Tuning a nanobody against a bacterial HMA domain-containing protein

The starting design is a 119-residue nanobody set against an HMA domain-containing protein from a Deltaproteobacteria bacterium. Residues are numbered sequentially along each chain, without an antibody numbering scheme.

Target sequence: MPRYLHGSRRNMRPIAIVPRPGHDIGIELHDAATCLRNAGIDAHNAASGRAFALIWVDDENVLNAVETLRIAGFQATALTETDVPH

Starting nanobody: QVKLEESGGGLVQAGRSLRLSCAASEHTFSLYTMGWFRQAPGKERESVAVILFDGSLTSYADSVKGRFTISRDNAKKTLYLQMNSLKPEDTAVYYCAAESFDDDGETSWGQGTQVTVSS

A model of the two together, with the target as the first chain:
Amino acid sequence: MPRYLHGSRRNMRPIAIVPRPGHDIGIELHDAATCLRNAGIDAHNAASGRAFALIWVDDENVLNAVETLRIAGFQATALTETDVPH
Amino acid sequence: QVKLEESGGGLVQAGRSLRLSCAASEHTFSLYTMGWFRQAPGKERESVAVILFDGSLTSYADSVKGRFTISRDNAKKTLYLQMNSLKPEDTAVYYCAAESFDDDGETSWGQGTQVTVSS
Repeated sequence: MPRYLHGSRRNMRPIAIVPRPGHDIGIELHDAATCLRNAGIDAHNAASGRAFALIWVDDENVLNAVETLRIAGFQATALTETDVPH
Repeated sequence: QVKLEESGGGLVQAGRSLRLSCAASEHTFSLYTMGWFRQAPGKERESVAVILFDGSLTSYADSVKGRFTISRDNAKKTLYLQMNSLKPEDTAVYYCAAESFDDDGETSWGQGTQVTVSS
């Protein structure tokens, strides 16, 4: 089982980054992580495929991180707990 | 590379419901974070919903939150999208995608299923 892509539930939450058309997802992820770092928001783990990427931030920073990324032009959404059984 | 097949699309009246399915061929389905995406004519593909490999966390586009529900059944290797209260704006080709986020960079997309919502 991949351990690097598992979300730690210990005060961290994943943000999904979907690349804009024509953008390389690896560069998009790097730029998004840089954007967060420049805003003083720690990114604790990141992983990308070819369709979307995940960036893990502290729970307390999730709303700020999503807003920061969206202002910078990234397609970002936070993953939240599923209230209904899967 | 995982093989994905979407089904369940069709023509439906506004206000009605559809359930999309995405069947996977890979026994390691439970390692994949999955998503539904859609693309309307003349528009960029957009994320609709994402679900973690174990189903514990989900995200939704603002335009579908409260109406659409993503779910997965890892035993059946199937991803679902329940689409309620459909609107003409939901008209699009819907795709499922699976990401393992391994170094080999595997990406799998289905062929897409057309959803057309008439008013």

The nanobody's CDR2 loop runs alongside target residues L79 to T82, making backbone hydrogen bonds to T80 and T82. CDR3 covers the target's turn from A47 to F52, while T33 in CDR1 and the framework's F37 also lean on target F52. All structures and binding changes here come from computation, and none has been checked by experiment. Each variant is compared with the parent sequence, the best design up to that point.

Assuming the binder acquires T58R and T107D, the complex is predicted to be about as stable as before. In CDR2, R58 keeps the backbone hydrogen bond to target T80 and adds a salt bridge to target D83, but binder G55 and S56 lose their bonds to target T82. In CDR3, D107 still bonds to the backbone of target R50. Gains and losses may cancel, and the parent stays.

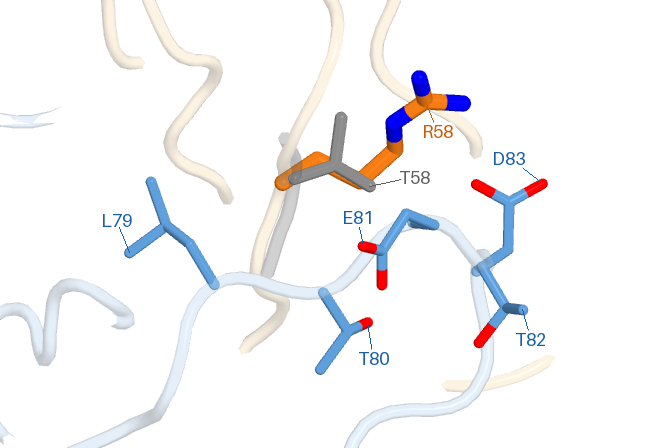
T58R beside target L79 to D83, with the old side chain in gray, the new one in orange and the target's residues in blue. Throughout, dashed lines are the polar contacts of just the one model drawn; the text follows the consensus of the predictions, so the two can differ.

The binder bearing D102G is expected to stick about as well as the parent sequence. Neither aspartate nor glycine at this CDR3 position has a steady contact with the target, which fits the unchanged result. The mutation is not kept.

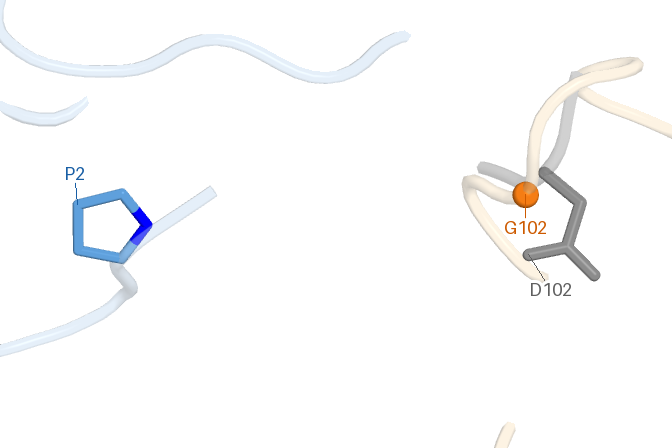
D102G with target P2.

Summed up briefly, the prediction for T58Y with T107W is much worse. In the parent, binder T58 lies against target T82 and binder T107 against target R50. With two large aromatics in their place, the model cannot settle on a binding position. Crowding is plausible, though either mutation could be responsible.

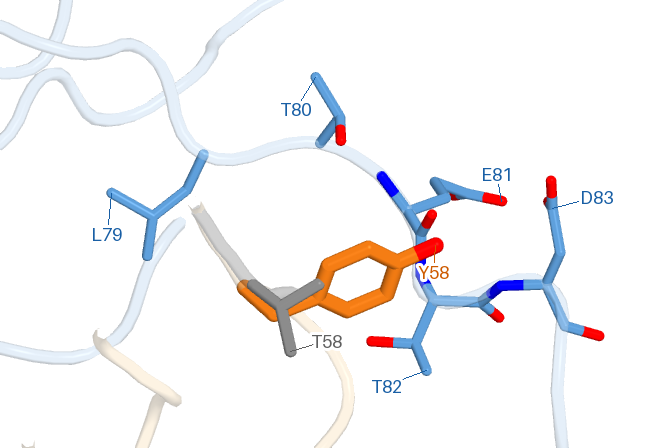
T58Y near target L79 to D83, with the variant laid onto the earlier design's pose.

A note on S56P: it weakens predicted affinity. The backbone of S56 in CDR2 hydrogen bonds to target T82, and the variant has no reliable pose. Proline lacks a backbone NH and restricts the chain's shape, so it probably suits this pairing poorly.

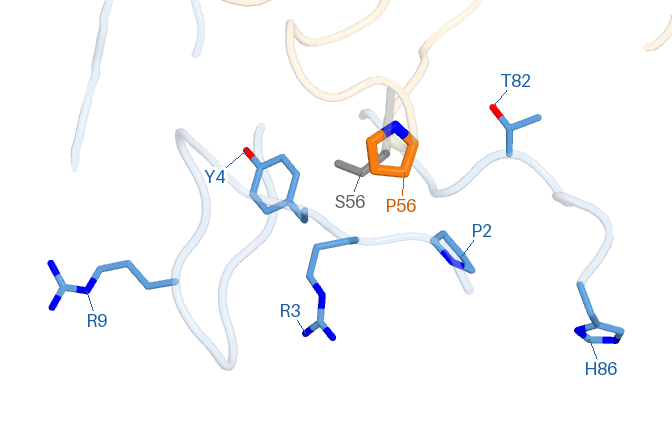
S56P with target residues including R3, Y4, T82 and H86.

When introduced into this binder, S59V impairs modelled binding. S59 rests against target L79 at the end of CDR2. Valine might seem a natural partner for leucine, yet the variant's placement becomes uncertain. This spot may favor a small, polar side chain.

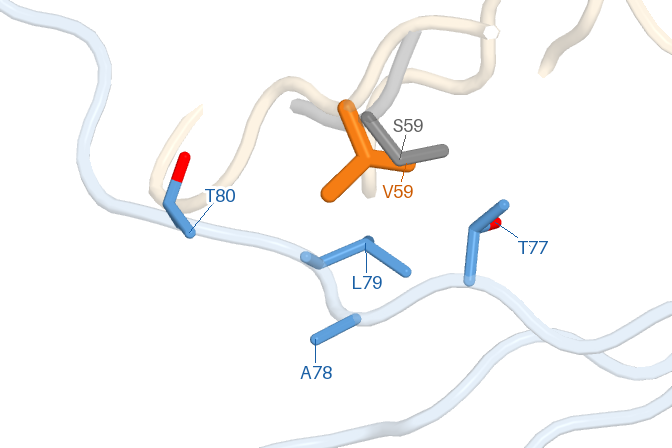
S59V near target T77 to T80, with the variant laid onto the earlier design's pose.

With G105E, the complex is predicted to be more stable. G105 in CDR3 only grazes target R50, the glutamate has no steady partner, and binder L52 loses its contact with target L79, so the contacts do not explain the gain. Replacing a flexible glycine might steady the loop. This variant becomes the parent sequence.

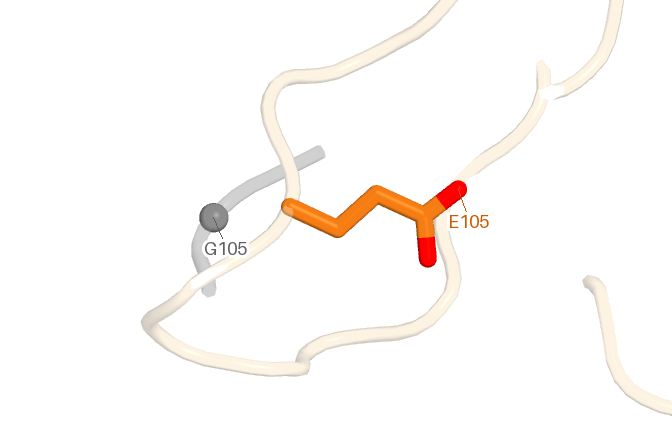
G105E, with the old binder laid onto the new pose and no target residue close enough to draw.

The binder carrying D54N is expected to hold the target less well than its parent. D54 in CDR2 has no steady target contact, while the asparagine brushes target L79 and D83 in a different pose. The negative charge may matter indirectly, but no lost contact shows how.

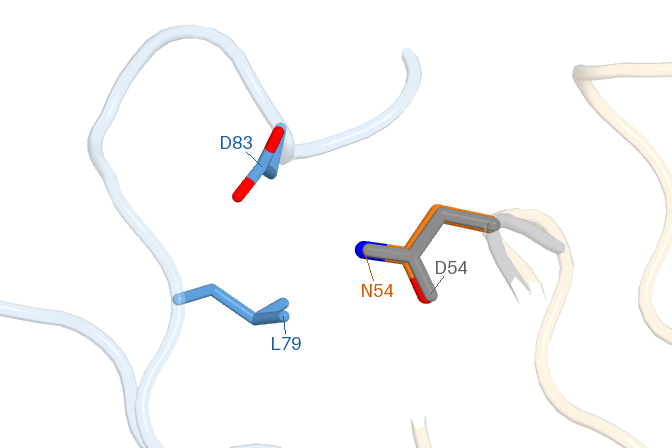
D54N near target L79 and D83, with the old binder laid onto the new pose.

In a word, the forecast for F101G is worse. This CDR3 phenylalanine nestles among target A47, S48, G49, F52 and L54, whereas glycine makes only glancing contact with target R3, Y4 and S48. A few contacts form elsewhere, but binder S59 loses a hydrogen bond to target T77 that it makes in the current parent. The ring probably fills a hydrophobic patch that glycine leaves bare.

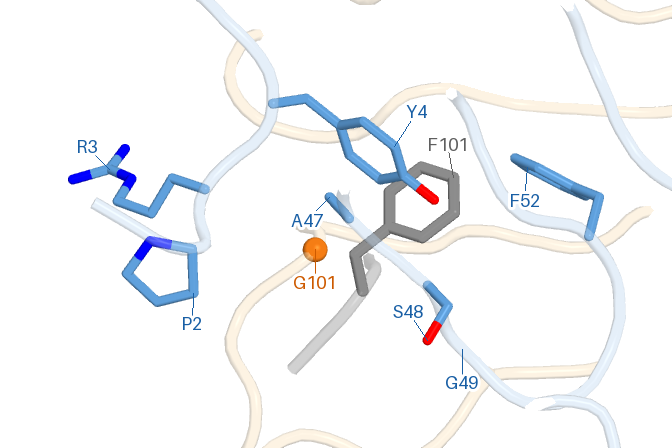
F101G with target residues including Y4, A47, S48, G49 and F52.

As for F53Y together with D103E, the pair improves predicted affinity. In CDR2, F53 touches target M1 in the parent, and the tyrosine lies against target P2 and L5. Its hydroxyl may make the ring more comfortable at this edge of the interface. Position 103 in CDR3 has no steady contact before or after. Neither mutation is tested alone, so neither can take the credit, and both enter the parent sequence.

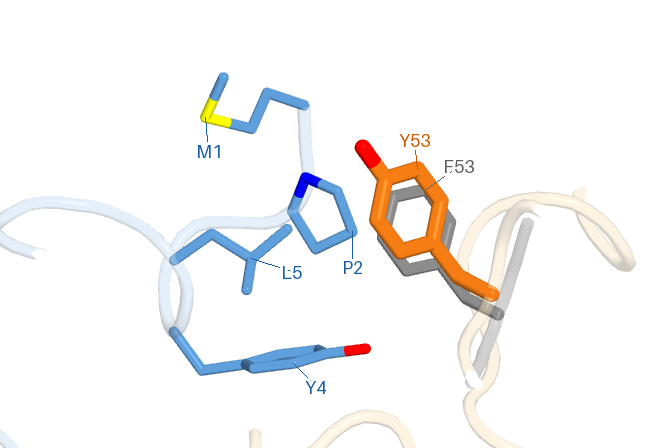
F53Y with target M1, P2, Y4 and L5.

Introducing L57I severely impairs modelled binding. L57 in CDR2 fits against target P14, L79, T80 and E81, and its backbone bonds to target T82. The isoleucine variant finds no dependable pose. Isoleucine is the same size but branches closer to the backbone, which suggests that shape matters here as well as hydrophobicity.

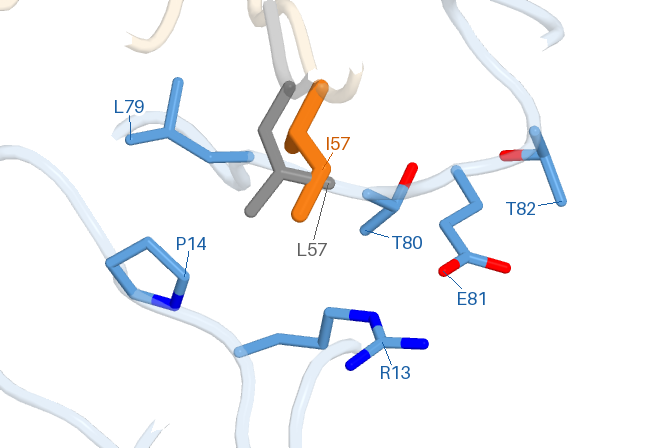
L57I with target R13, P14 and L79 to T82.

Should the binder acquire S59Y, the complex is predicted to be far less stable. Tyrosine touches target A16, T77 and L79 but gives up serine's hydrogen bond to T77. Although binder L52 regains target L79, binder T33, Y53 and T107 lose contacts with target Y4, P2 and A51, respectively. As with valine, a larger, more hydrophobic residue seems to fit poorly, even when it touches more of the target.

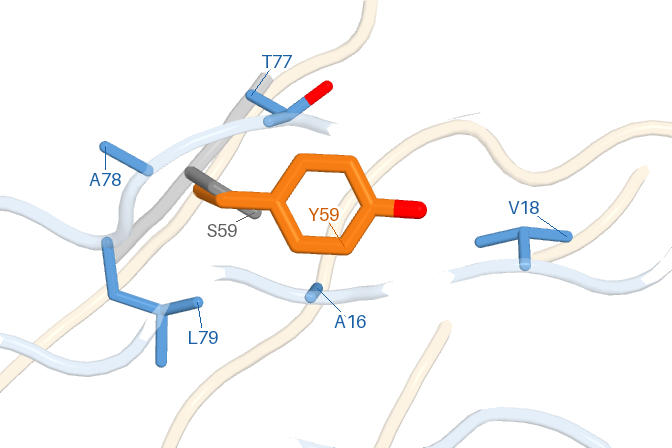
S59Y with target A16, V18 and T77 to L79.

The binder bearing T58S is expected to stick better than the parent sequence. Serine keeps the backbone bond to target T80, and where threonine simply rested against target T82, it hydrogen bonds through both backbone and side chain. Binder L52 also returns to target L79. Dropping a methyl group may let CDR2 settle more snugly. The mutation is carried forward.

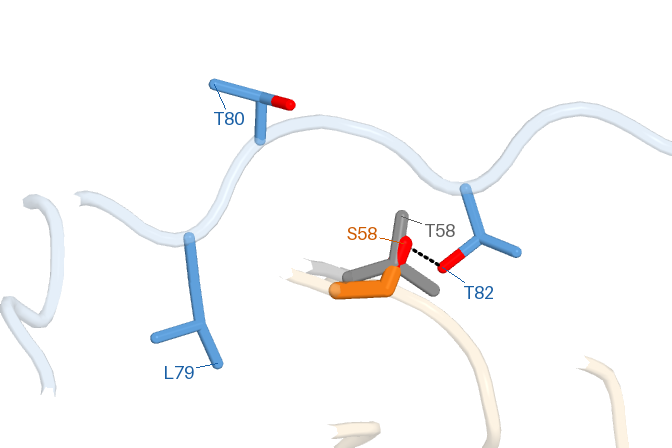
T58S with target L79, T80 and T82.

The short verdict on T33L with L52S is much worse, by prediction. In CDR1, leucine keeps threonine's contact with target F52 but cannot make its hydrogen bond to target Y4. In CDR2, serine gives up the contact with target L79 and only skims target L5. Either loss could contribute.

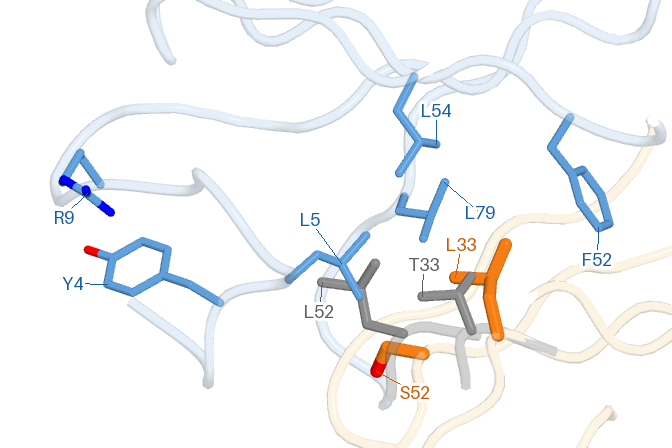
T33L and L52S with target residues including Y4, L5, F52 and L79.

A note on T33L alone: it sharply weakens predicted affinity. The leucine reaches target F52 and L54, but the bond to target Y4 is again missing. This mutation is enough for a large drop, which leaves the effect of L52S unknown. A small side chain with a hydroxyl appears more useful here than extra hydrophobic surface.

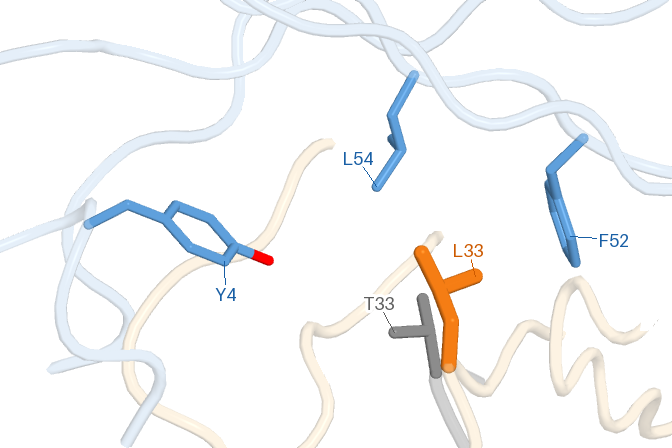
T33L with target Y4, F52 and L54.

When introduced into the current parent, D102G impairs modelled binding. The position still has no steady target contact, but binder Y53 slips off target P2. The same mutation was neutral in the starting design, so its effect seems to depend on the surrounding sequence, perhaps through the flexibility of CDR3.

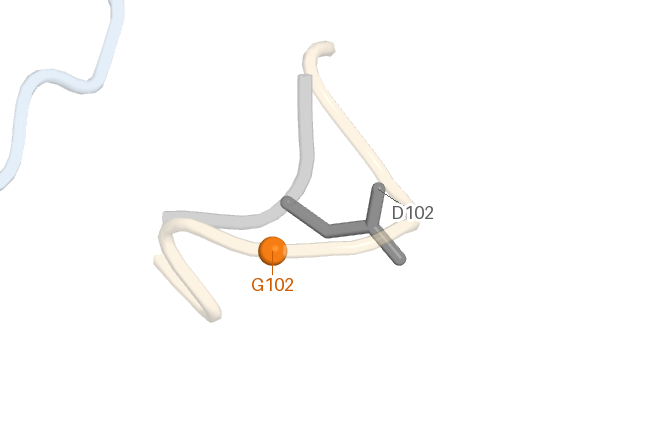
D102G, with no target residue close enough to draw.

If this parent acquires D54N, the complex is predicted to be less stable. This time neither aspartate nor asparagine holds a target contact. Aspartate is now preferred in two backgrounds, for reasons the contacts do not reveal.

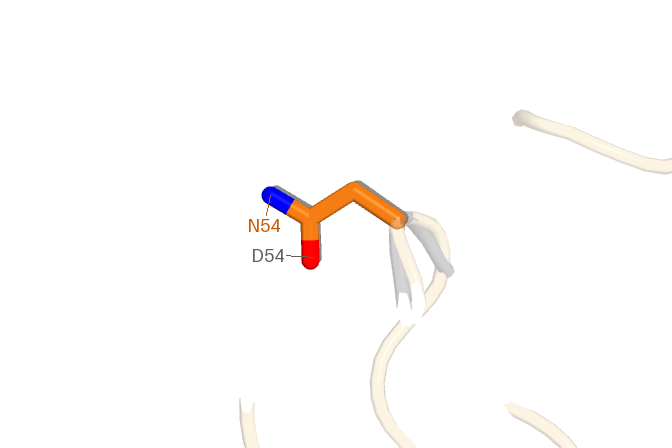
D54N, with no target residue close enough to draw.

The binder with S100Y is expected to stick less well than the parent sequence. S100 in CDR3 lightly touches target Y4, while the tyrosine finds no steady partner and binder Y53 loses target P2. The added bulk may disturb the neighboring loops without offering anything in return.

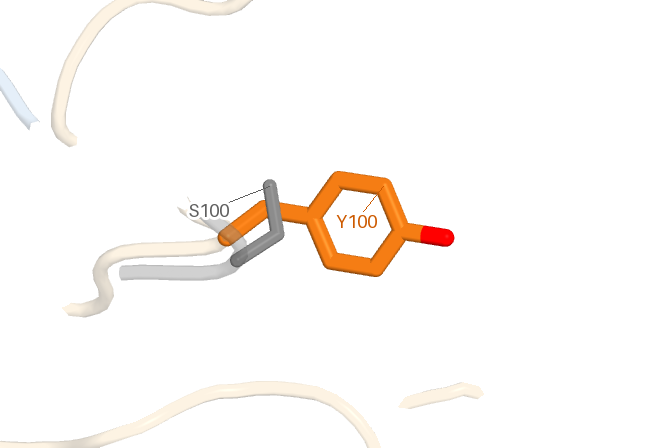
S100Y, with no target residue close enough to draw.

Put briefly, the outlook computed for E99Y is far worse. E99 in CDR3 lies against target G49 and F52 and hydrogen bonds to the backbone of target R50. With tyrosine, the model cannot place the binder with confidence. A rigid ring probably cannot reproduce the way glutamate reaches into this turn.

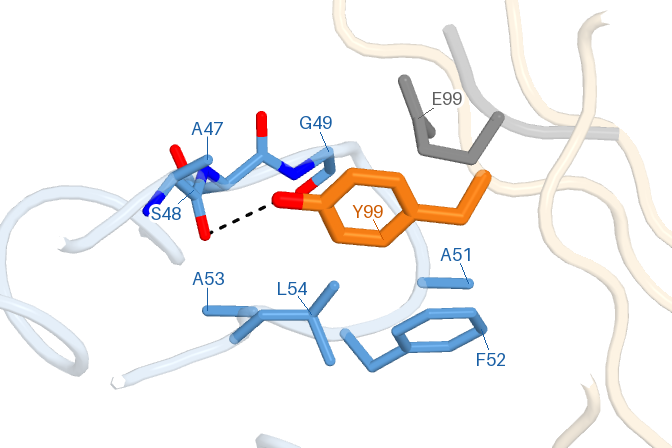
E99Y with target A47 to G49 and A51 to L54.

The best design overall carries F53Y, T58S, D103E and G105E. It is predicted to bind far better than the start, with moderate confidence in the modelled interface.

Final nanobody: QVKLEESGGGLVQAGRSLRLSCAASEHTFSLYTMGWFRQAPGKERESVAVILYDGSLSSYADSVKGRFTISRDNAKKTLYLQMNSLKPEDTAVYYCAAESFDEDEETSWGQGTQVTVSS

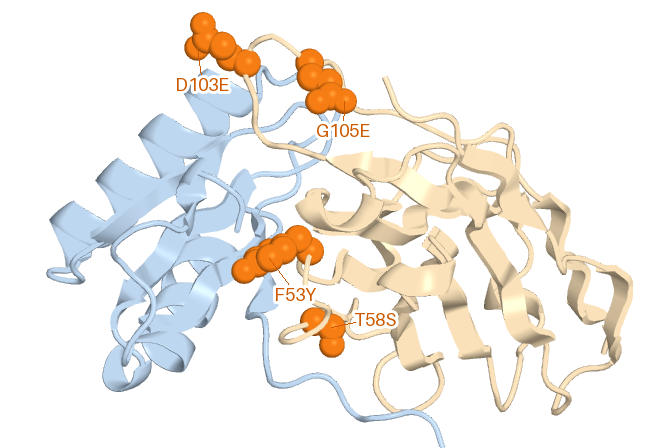
The whole final complex, with the target in pale blue, the binder in pale orange and the side chains that differ from the start as orange spheres.

The predictions favor a binder that holds two parts of this target. Along target T77 to T82, CDR2 supplies backbone hydrogen bonds from positions 55 to 58, with leucine at 57 and small serines at 58 and 59. Around target A47 to L54, the favored residues are an aromatic at 101 to cover the hydrophobic patch, glutamate at 99 to bond to the turn's backbone, and threonine at 33 to touch target F52 while bonding to target Y4.

At the edges, binder Y53 meets the target's N-terminus, and binder D62 and E106 form salt bridges with target R70 and R50, though these two were never varied. The predictions also favor keeping the binder's D54, D102 and E105 despite their lack of steady contacts. They argue against proline at 56, isoleucine at 57, glycine at 101, and larger hydrophobic side chains at 33, 59, 99 and 100.